# A helical minibinder against a putative Se/S carrier protein-like domain

An arginine on a loop between helix and strand marked this site on the target, a putative Se/S carrier protein-like domain-containing protein from Oscillospiraceae. All structures and binding outcomes here were predicted by computer, and none was measured.

Target sequence: MNEILFIARSVTHAQRMVRALEQCGIRSVLFRAPAGLTGGGCSYAVKVRGQRRQEAQTCLQTAGLTPLGIYERTDSGWQEAGT

Starting binder, 94 residues: NNAKDMTPGELEAMIEKLLEAVVPMLAELPRALAERAAREGTETEEQAADSIEAAAIELGRANFRLMDQFQRGEITAEQFLRKMGEELQRLINQ

The two are predicted to dock like this:
């Protein structure tokens, strides 16, 4: 499974997501998304293994930390994924 | 600056600034370790990936611990950044 990005509103939103995921037992890291990925300048995100995508989405929803978007790593770069 | 001497708005702005400084450290660690592993050639790809992942987890936990200490007023913003840099260097050099 490829890597997943959960797009955050800000770096502090991203850190709250990382903390919540750790409390759910899901490894993640603060990540600076490539320029232009979300249609603006730099975006902050949380990177997780794709194997844990569903668990991570549930963890974040329960914590009230819904991401702005979800991207999946592919051979051609980051592609927007379903929610 | 100490968090105890900040308004809530000043504290939130400082937290954001500190986290923005941490993000490149989190990116630098796997890059530096991957470069060392390639240069030295003493580990398999799997061993290097495992070592890099373990180090990344340690740095992430240091960020949580140090940010909590900063917010509690136990360390200053300058001490937070210095300690994060020290942890990054320790993990790169181990």
């Amino acid at each position: 499974m490829n890597e997943i990005l959960f797009i955050a509103r800000s770096v502090t939103h991203a850190q709250r997501m990382v903390r919540a995921l750790e409390q759910c037992g899901i490894r993640s890291v603060l990540f600076r998304a490539p320029a232009g990925l979300t249609g603006g300048g730099c975006s902050y995100a949380v990177k997780v293994r794709g194997q844990r995508r569903q668990e991570a989405q549930t963890c974040l929803q329960t914590a009230g930390l819904t991401p702005l978007g979800i991207y999946e790593r592919t051979d051609s770069g980051w592609q927007e994924a379903g929610t | 600056n100490n968090a105890k001497d900040m308004t809530p708005g000043e504290l939130e702005a400082m937290i954001e600034k500190l986290l923005e400084a941490v993000v490149p450290m989190l990116a630098e660690l796997p890059r530096a370790l991957a470069e060392r592993a390639a240069r030295e050639g003493t580990e398999t790809e799997e061993q290097a990936a495992d070592s890099i992942e373990a180090a990344a987890i340690e740095l992430g936990r240091a960020n949580f611990r140090l940010m909590d200490q900063f917010q509690r007023g136990e360390i200053t913003a300058e001490q937070f950044l210095r300690k994060m840099g020290e942890e990054l260097q320790r993990l790169i050099n181990q």

The binder's first helix laid Glu16, Leu19, Glu20, Val23 and Leu26 across a target surface that included Val11, Leu30 and Tyr44. Its second helix contributed packing from Ile57 and Phe64, and salt bridges from Glu53, Arg61 and Asp68. Every mutation was made in the binder, and each variant was built on and compared with the reference, the best design up to that point.

## 1. p.Leu19Asp

The p.Leu19Asp variant was predicted to lose much of its affinity. Leu19 had rested against the target's Val11, Thr12 and Gln15, and with aspartate the binder could not be placed reliably. A short carboxylate presumably lost that packing and was costly to strip of water.

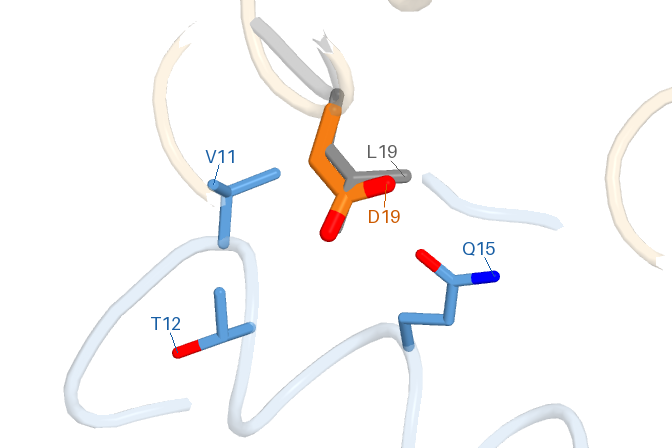
Binder p.Leu19Asp, overlaid on the reference pose near target Val11, Thr12 and Gln15, with the old side chain gray, the new one orange and target residues blue. Throughout, dashed lines are the polar contacts of just the one model drawn; a bond that most other predictions lack is treated as absent in the text.

## 2. p.Phe64Asp

Given p.Phe64Asp, binding was expected to fall far short of the reference. The ring had covered Gln15, Val18, Arg19 and Glu22 on the target's helix. No dependable complex emerged, plausibly because aspartate uncovered that patch and brought like charge toward Glu22.

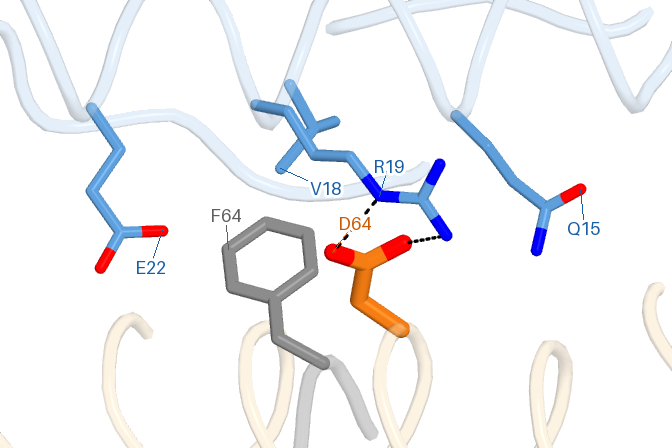
Binder p.Phe64Asp beside target Gln15, Val18, Arg19 and Glu22.

## 3. p.Leu19Glu

For p.Leu19Glu, the computed verdict was much worse binding. The docking was again uncertain, so an extra methylene apparently did not make an acid acceptable where leucine had met the target's Val11.

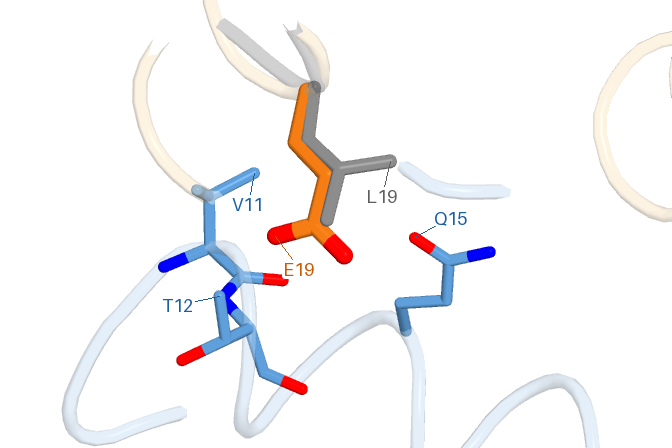
Binder p.Leu19Glu on the reference pose, with target Val11, Thr12 and Gln15.

## 4. p.Asp68Trp

Taken alone, p.Asp68Trp gave a variant modelled to bind far less tightly. Asp68 had formed a salt bridge with the target's Arg19, and the variant found no convincing orientation. The missing charge, the bulky indole or both could have been responsible.

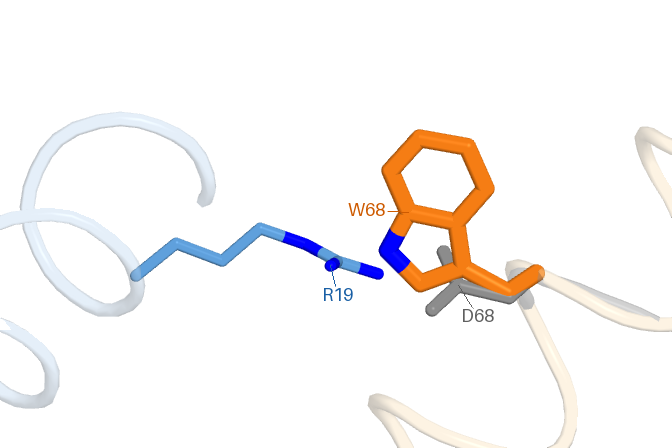
Binder p.Asp68Trp on the reference pose, next to target Arg19.

## 5. p.Glu20Arg, p.Leu26Ile and p.Glu53Leu

Combining p.Glu20Arg, p.Leu26Ile and p.Glu53Leu gave a much poorer predicted binder, with no trustworthy placement. Glu20 had contacted target Val11 and Tyr44, Leu26 had met target Val29 and Leu30, and Glu53 had paired with target Arg27 and Arg49. Removing two salt bridges was a plausible cause, but the three effects could not be separated.

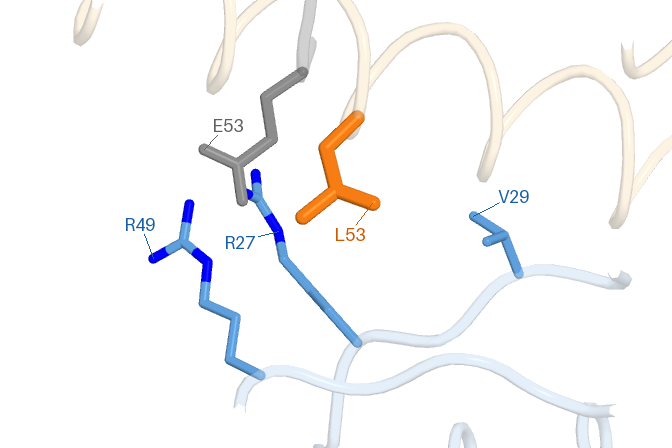
Binder p.Glu53Leu among target Arg27, Val29 and Arg49.

## 6. p.Leu19Ile, p.Glu20Leu and p.Asp68Gln

With p.Leu19Ile, p.Glu20Leu and p.Asp68Gln, predicted binding went down sharply. The first two reshaped side chains lying against the target's Val11, and the third neutralized the partner of the target's Arg19. The complex was too uncertain to show which mattered.

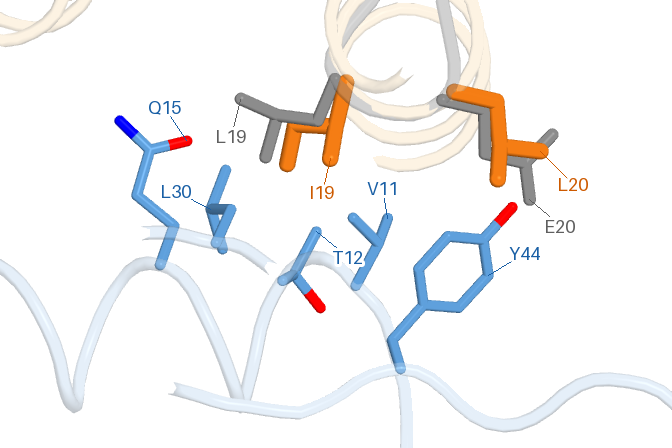
Binder p.Leu19Ile and p.Glu20Leu on the reference pose, near target Val11, Gln15 and Tyr44.

## 7. p.Leu19Gln

The p.Leu19Gln variant was predicted to suffer a large loss of affinity, and its binding mode was unresolved. Since glutamine is neutral, charge alone could not explain the results at this position. The surface around the target's Val11 seemed to need a hydrophobic partner.

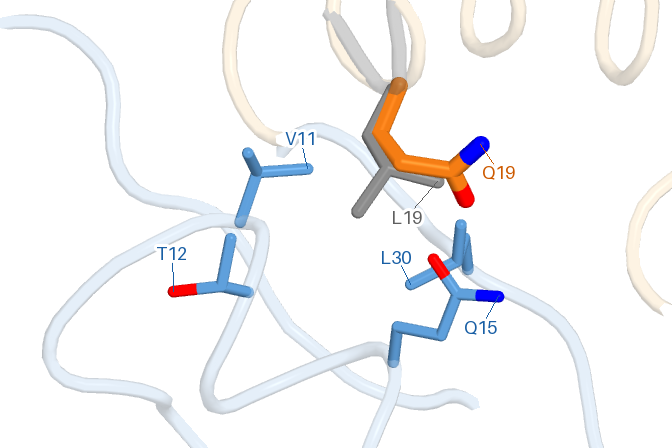
Binder p.Leu19Gln on the reference pose, with target Val11, Thr12, Gln15 and Leu30.

## 8. p.Phe64Tyr

Given p.Phe64Tyr, the variant was expected to trail the reference badly. One added hydroxyl left the binder without a reliable fit, perhaps because it found neither room nor a hydrogen-bond partner against the target's helix. The starting design remained the reference.

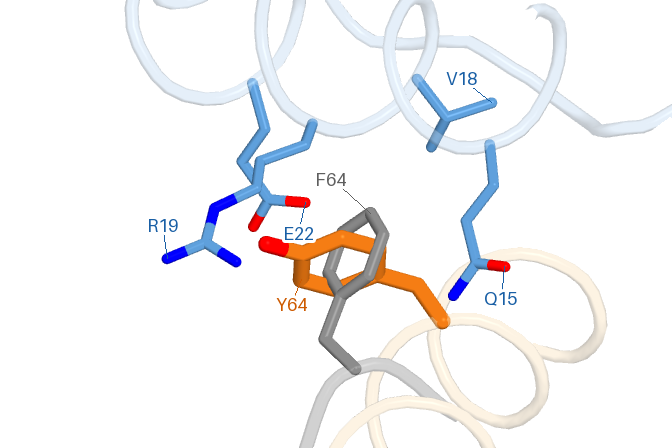
Binder p.Phe64Tyr beside target Gln15, Val18, Arg19 and Glu22.

## 9. p.Gly60Gln

The computed verdict on p.Gly60Gln was improved binding. Glycine had made no lasting contact, whereas glutamine reached from the second helix to the target's Val18 and Val29 and hydrogen-bonded to the backbone of its Ser28 and Leu30. Glutamine seemed well suited to the start of this strand, offering methylenes to the valines and an amide to the main chain. This variant became the reference.

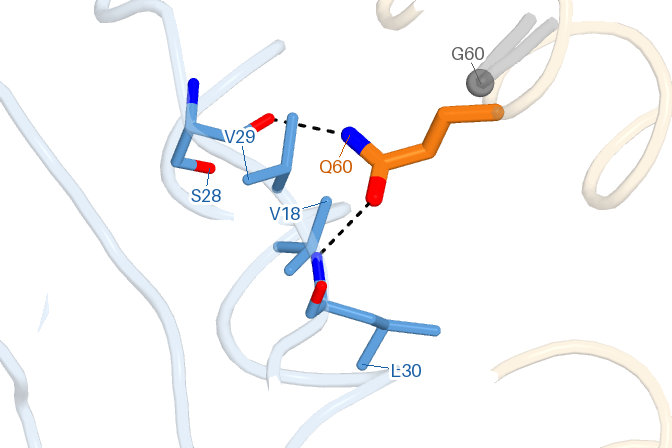
Binder p.Gly60Gln with target Val18, Ser28, Val29 and Leu30.

## 10. p.Glu20Met

On its own, p.Glu20Met left modelled binding about as tight as before. Methionine lay against the target's Val11 as glutamate had, suggesting that the aliphatic part of the side chain mattered more than its charge. The reference kept Glu20.

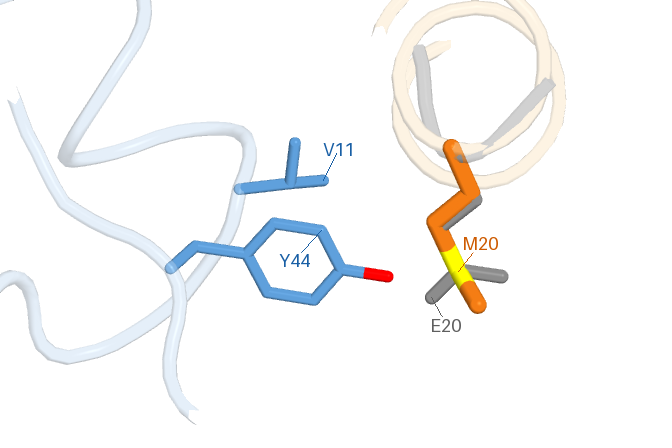
Binder p.Glu20Met near target Val11 and Tyr44.

## 11. p.Glu16Pro, p.Asp50Glu and p.Glu53Lys

Together, p.Glu16Pro, p.Asp50Glu and p.Glu53Lys made a worse predicted binder, which was dropped. Position 16 only grazed target Val11 and Thr12, before and after. Position 50 lost its salt bridge to target Arg49 and merely brushed target Arg27, while Lys53 put positive charge beside both arginines, with which Glu53 had paired. Repulsion was a likely contributor, although proline might also have strained the first helix.

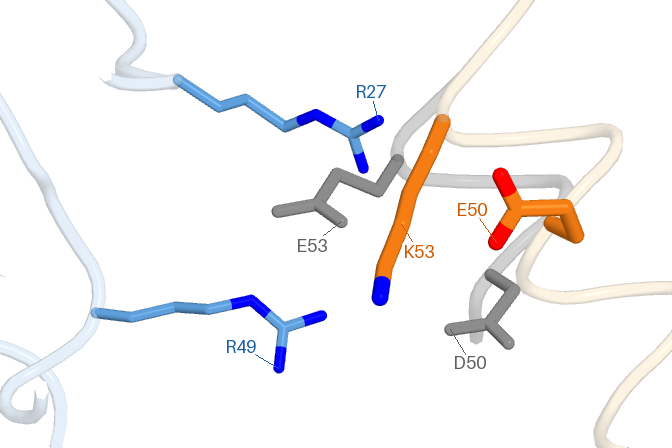
Binder p.Glu53Lys and p.Asp50Glu facing target Arg27 and Arg49.

## 12. p.Gly9Ala, p.Ala27Lys and p.Ala54Asp

With p.Gly9Ala, p.Ala27Lys and p.Ala54Asp, predicted binding went up. None of these binder positions had engaged the target consistently, and afterward only Asp54 did, through a salt bridge to target Arg27. A second acid beside that arginine was an attractive explanation, but no variant isolated it, and the others could have acted through helix stability. All three passed into the new reference.

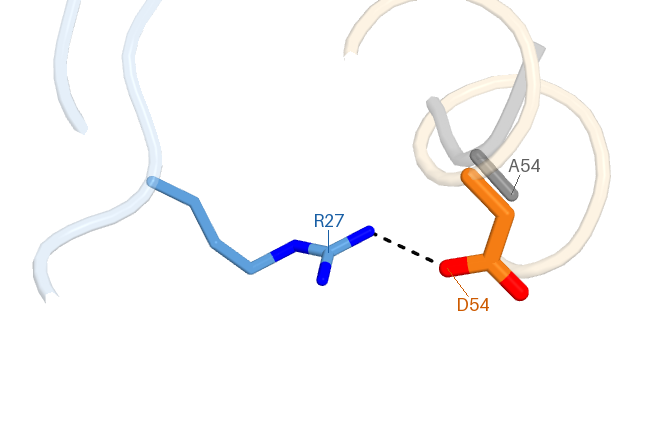
Binder p.Ala54Asp beside target Arg27.

## 13. p.Glu20Tyr

The p.Glu20Tyr variant was predicted to lose a great deal of affinity. Tyrosine touched target Val11 and Tyr44 just as glutamate had, so the contacts did not explain the loss. As methionine had been tolerated, a rigid ring may have fitted less well than a flexible chain.

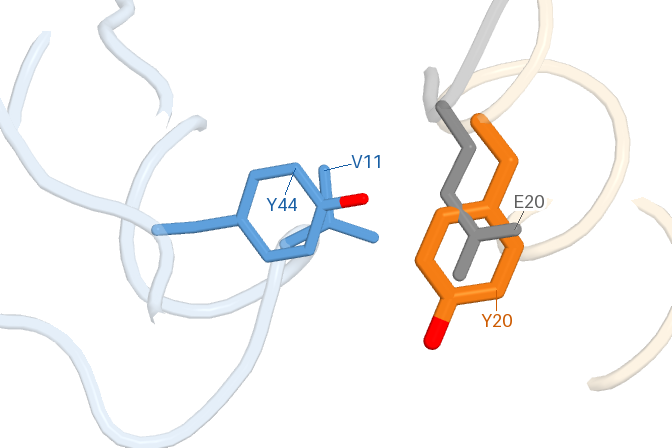
Binder p.Glu20Tyr near target Val11 and Tyr44.

## 14. p.Met6Leu, p.Glu20Ala and p.Ile57Val

Given p.Met6Leu, p.Glu20Ala and p.Ile57Val, binding was expected to fall short of the reference. Position 6, in a loop, made no persistent contact either way. Ala20 scarcely reached target Val11 and Tyr44, while Val57 still leaned on target Arg27 with one carbon fewer. Thinner packing at either interface position could have accounted for the decline.

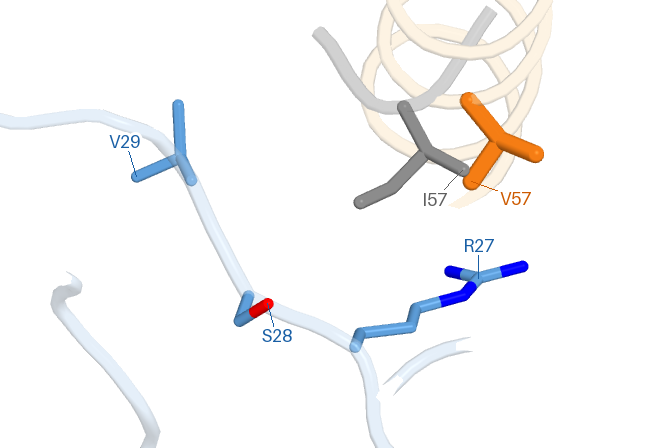
Binder p.Ile57Val with target Arg27, Ser28 and Val29.

## 15. p.Asp50Glu

For p.Asp50Glu, the computed verdict was essentially steady binding, and Asp50 was retained. Either acid formed the salt bridge with target Arg49. This suggested that the loss in variant 11 had come from its other mutations, or from the combination.

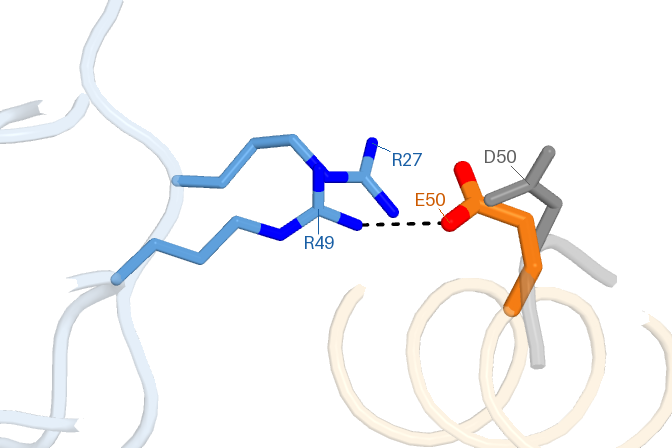
Binder p.Asp50Glu facing target Arg27 and Arg49.

## 16. p.Ala56Leu

Taken alone, p.Ala56Leu was modelled to give about the same affinity, and it was not adopted. Leucine settled against target Val29, which alanine had only skimmed. However, binder Glu16 lost its packing with target Val11, as did binder Val23 with target Leu30, so a gain on one helix may have been offset on the other.

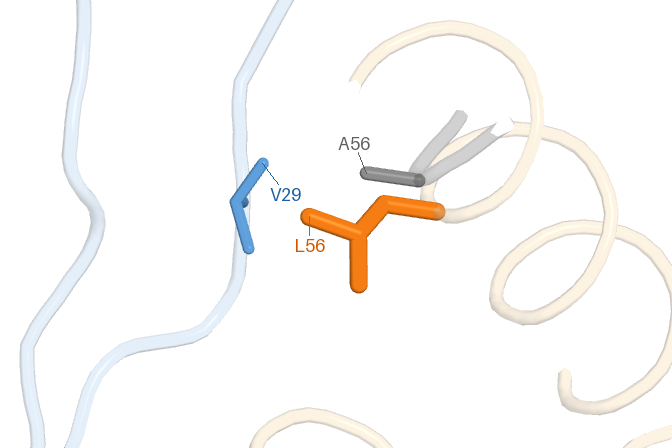
Binder p.Ala56Leu beside target Val29.

## What this target wanted from a binder

The best design overall was variant 12, which carried p.Gly9Ala, p.Ala27Lys, p.Ala54Asp and p.Gly60Gln. It was predicted to bind better than the start, with a confidently modelled interface.

Final sequence: NNAKDMTPAELEAMIEKLLEAVVPMLKELPRALAERAAREGTETEEQAADSIEDAAIELQRANFRLMDQFQRGEITAEQFLRKMGEELQRLINQ

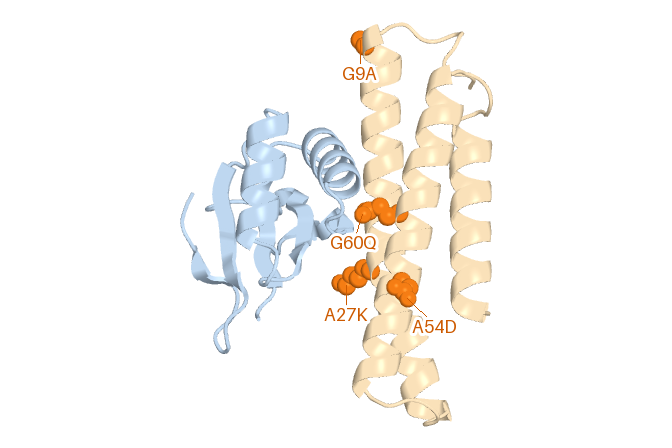
The final complex, with the target pale blue, the binder pale orange and side chains that differ from the start as orange spheres.

The predictions favored two hydrophobic anchors on the binder: leucine at 19, against target Val11 and Gln15, and phenylalanine at 64, along the target's helix. They also favored glutamine over glycine at 60, where it bonded to the target's backbone. Binder Val23, Leu26 and Ile57 added packing, Arg61 paired with target Glu22, and Asn63 hydrogen-bonded to target Gln15, though none of these was tested alone.

The target's arginines were met by acids, with binder positions 50, 53 and 54 around Arg27 and Arg49, and position 68 at Arg19. Either acid served at 50, and position 20 accepted a flexible chain, glutamate or methionine. The predictions argued against polar residues at 19, aspartate or tyrosine at 64, tyrosine at 20 and tryptophan at 68. Replacing the acid at 53 also looked unfavorable, although that evidence came only from combined mutations.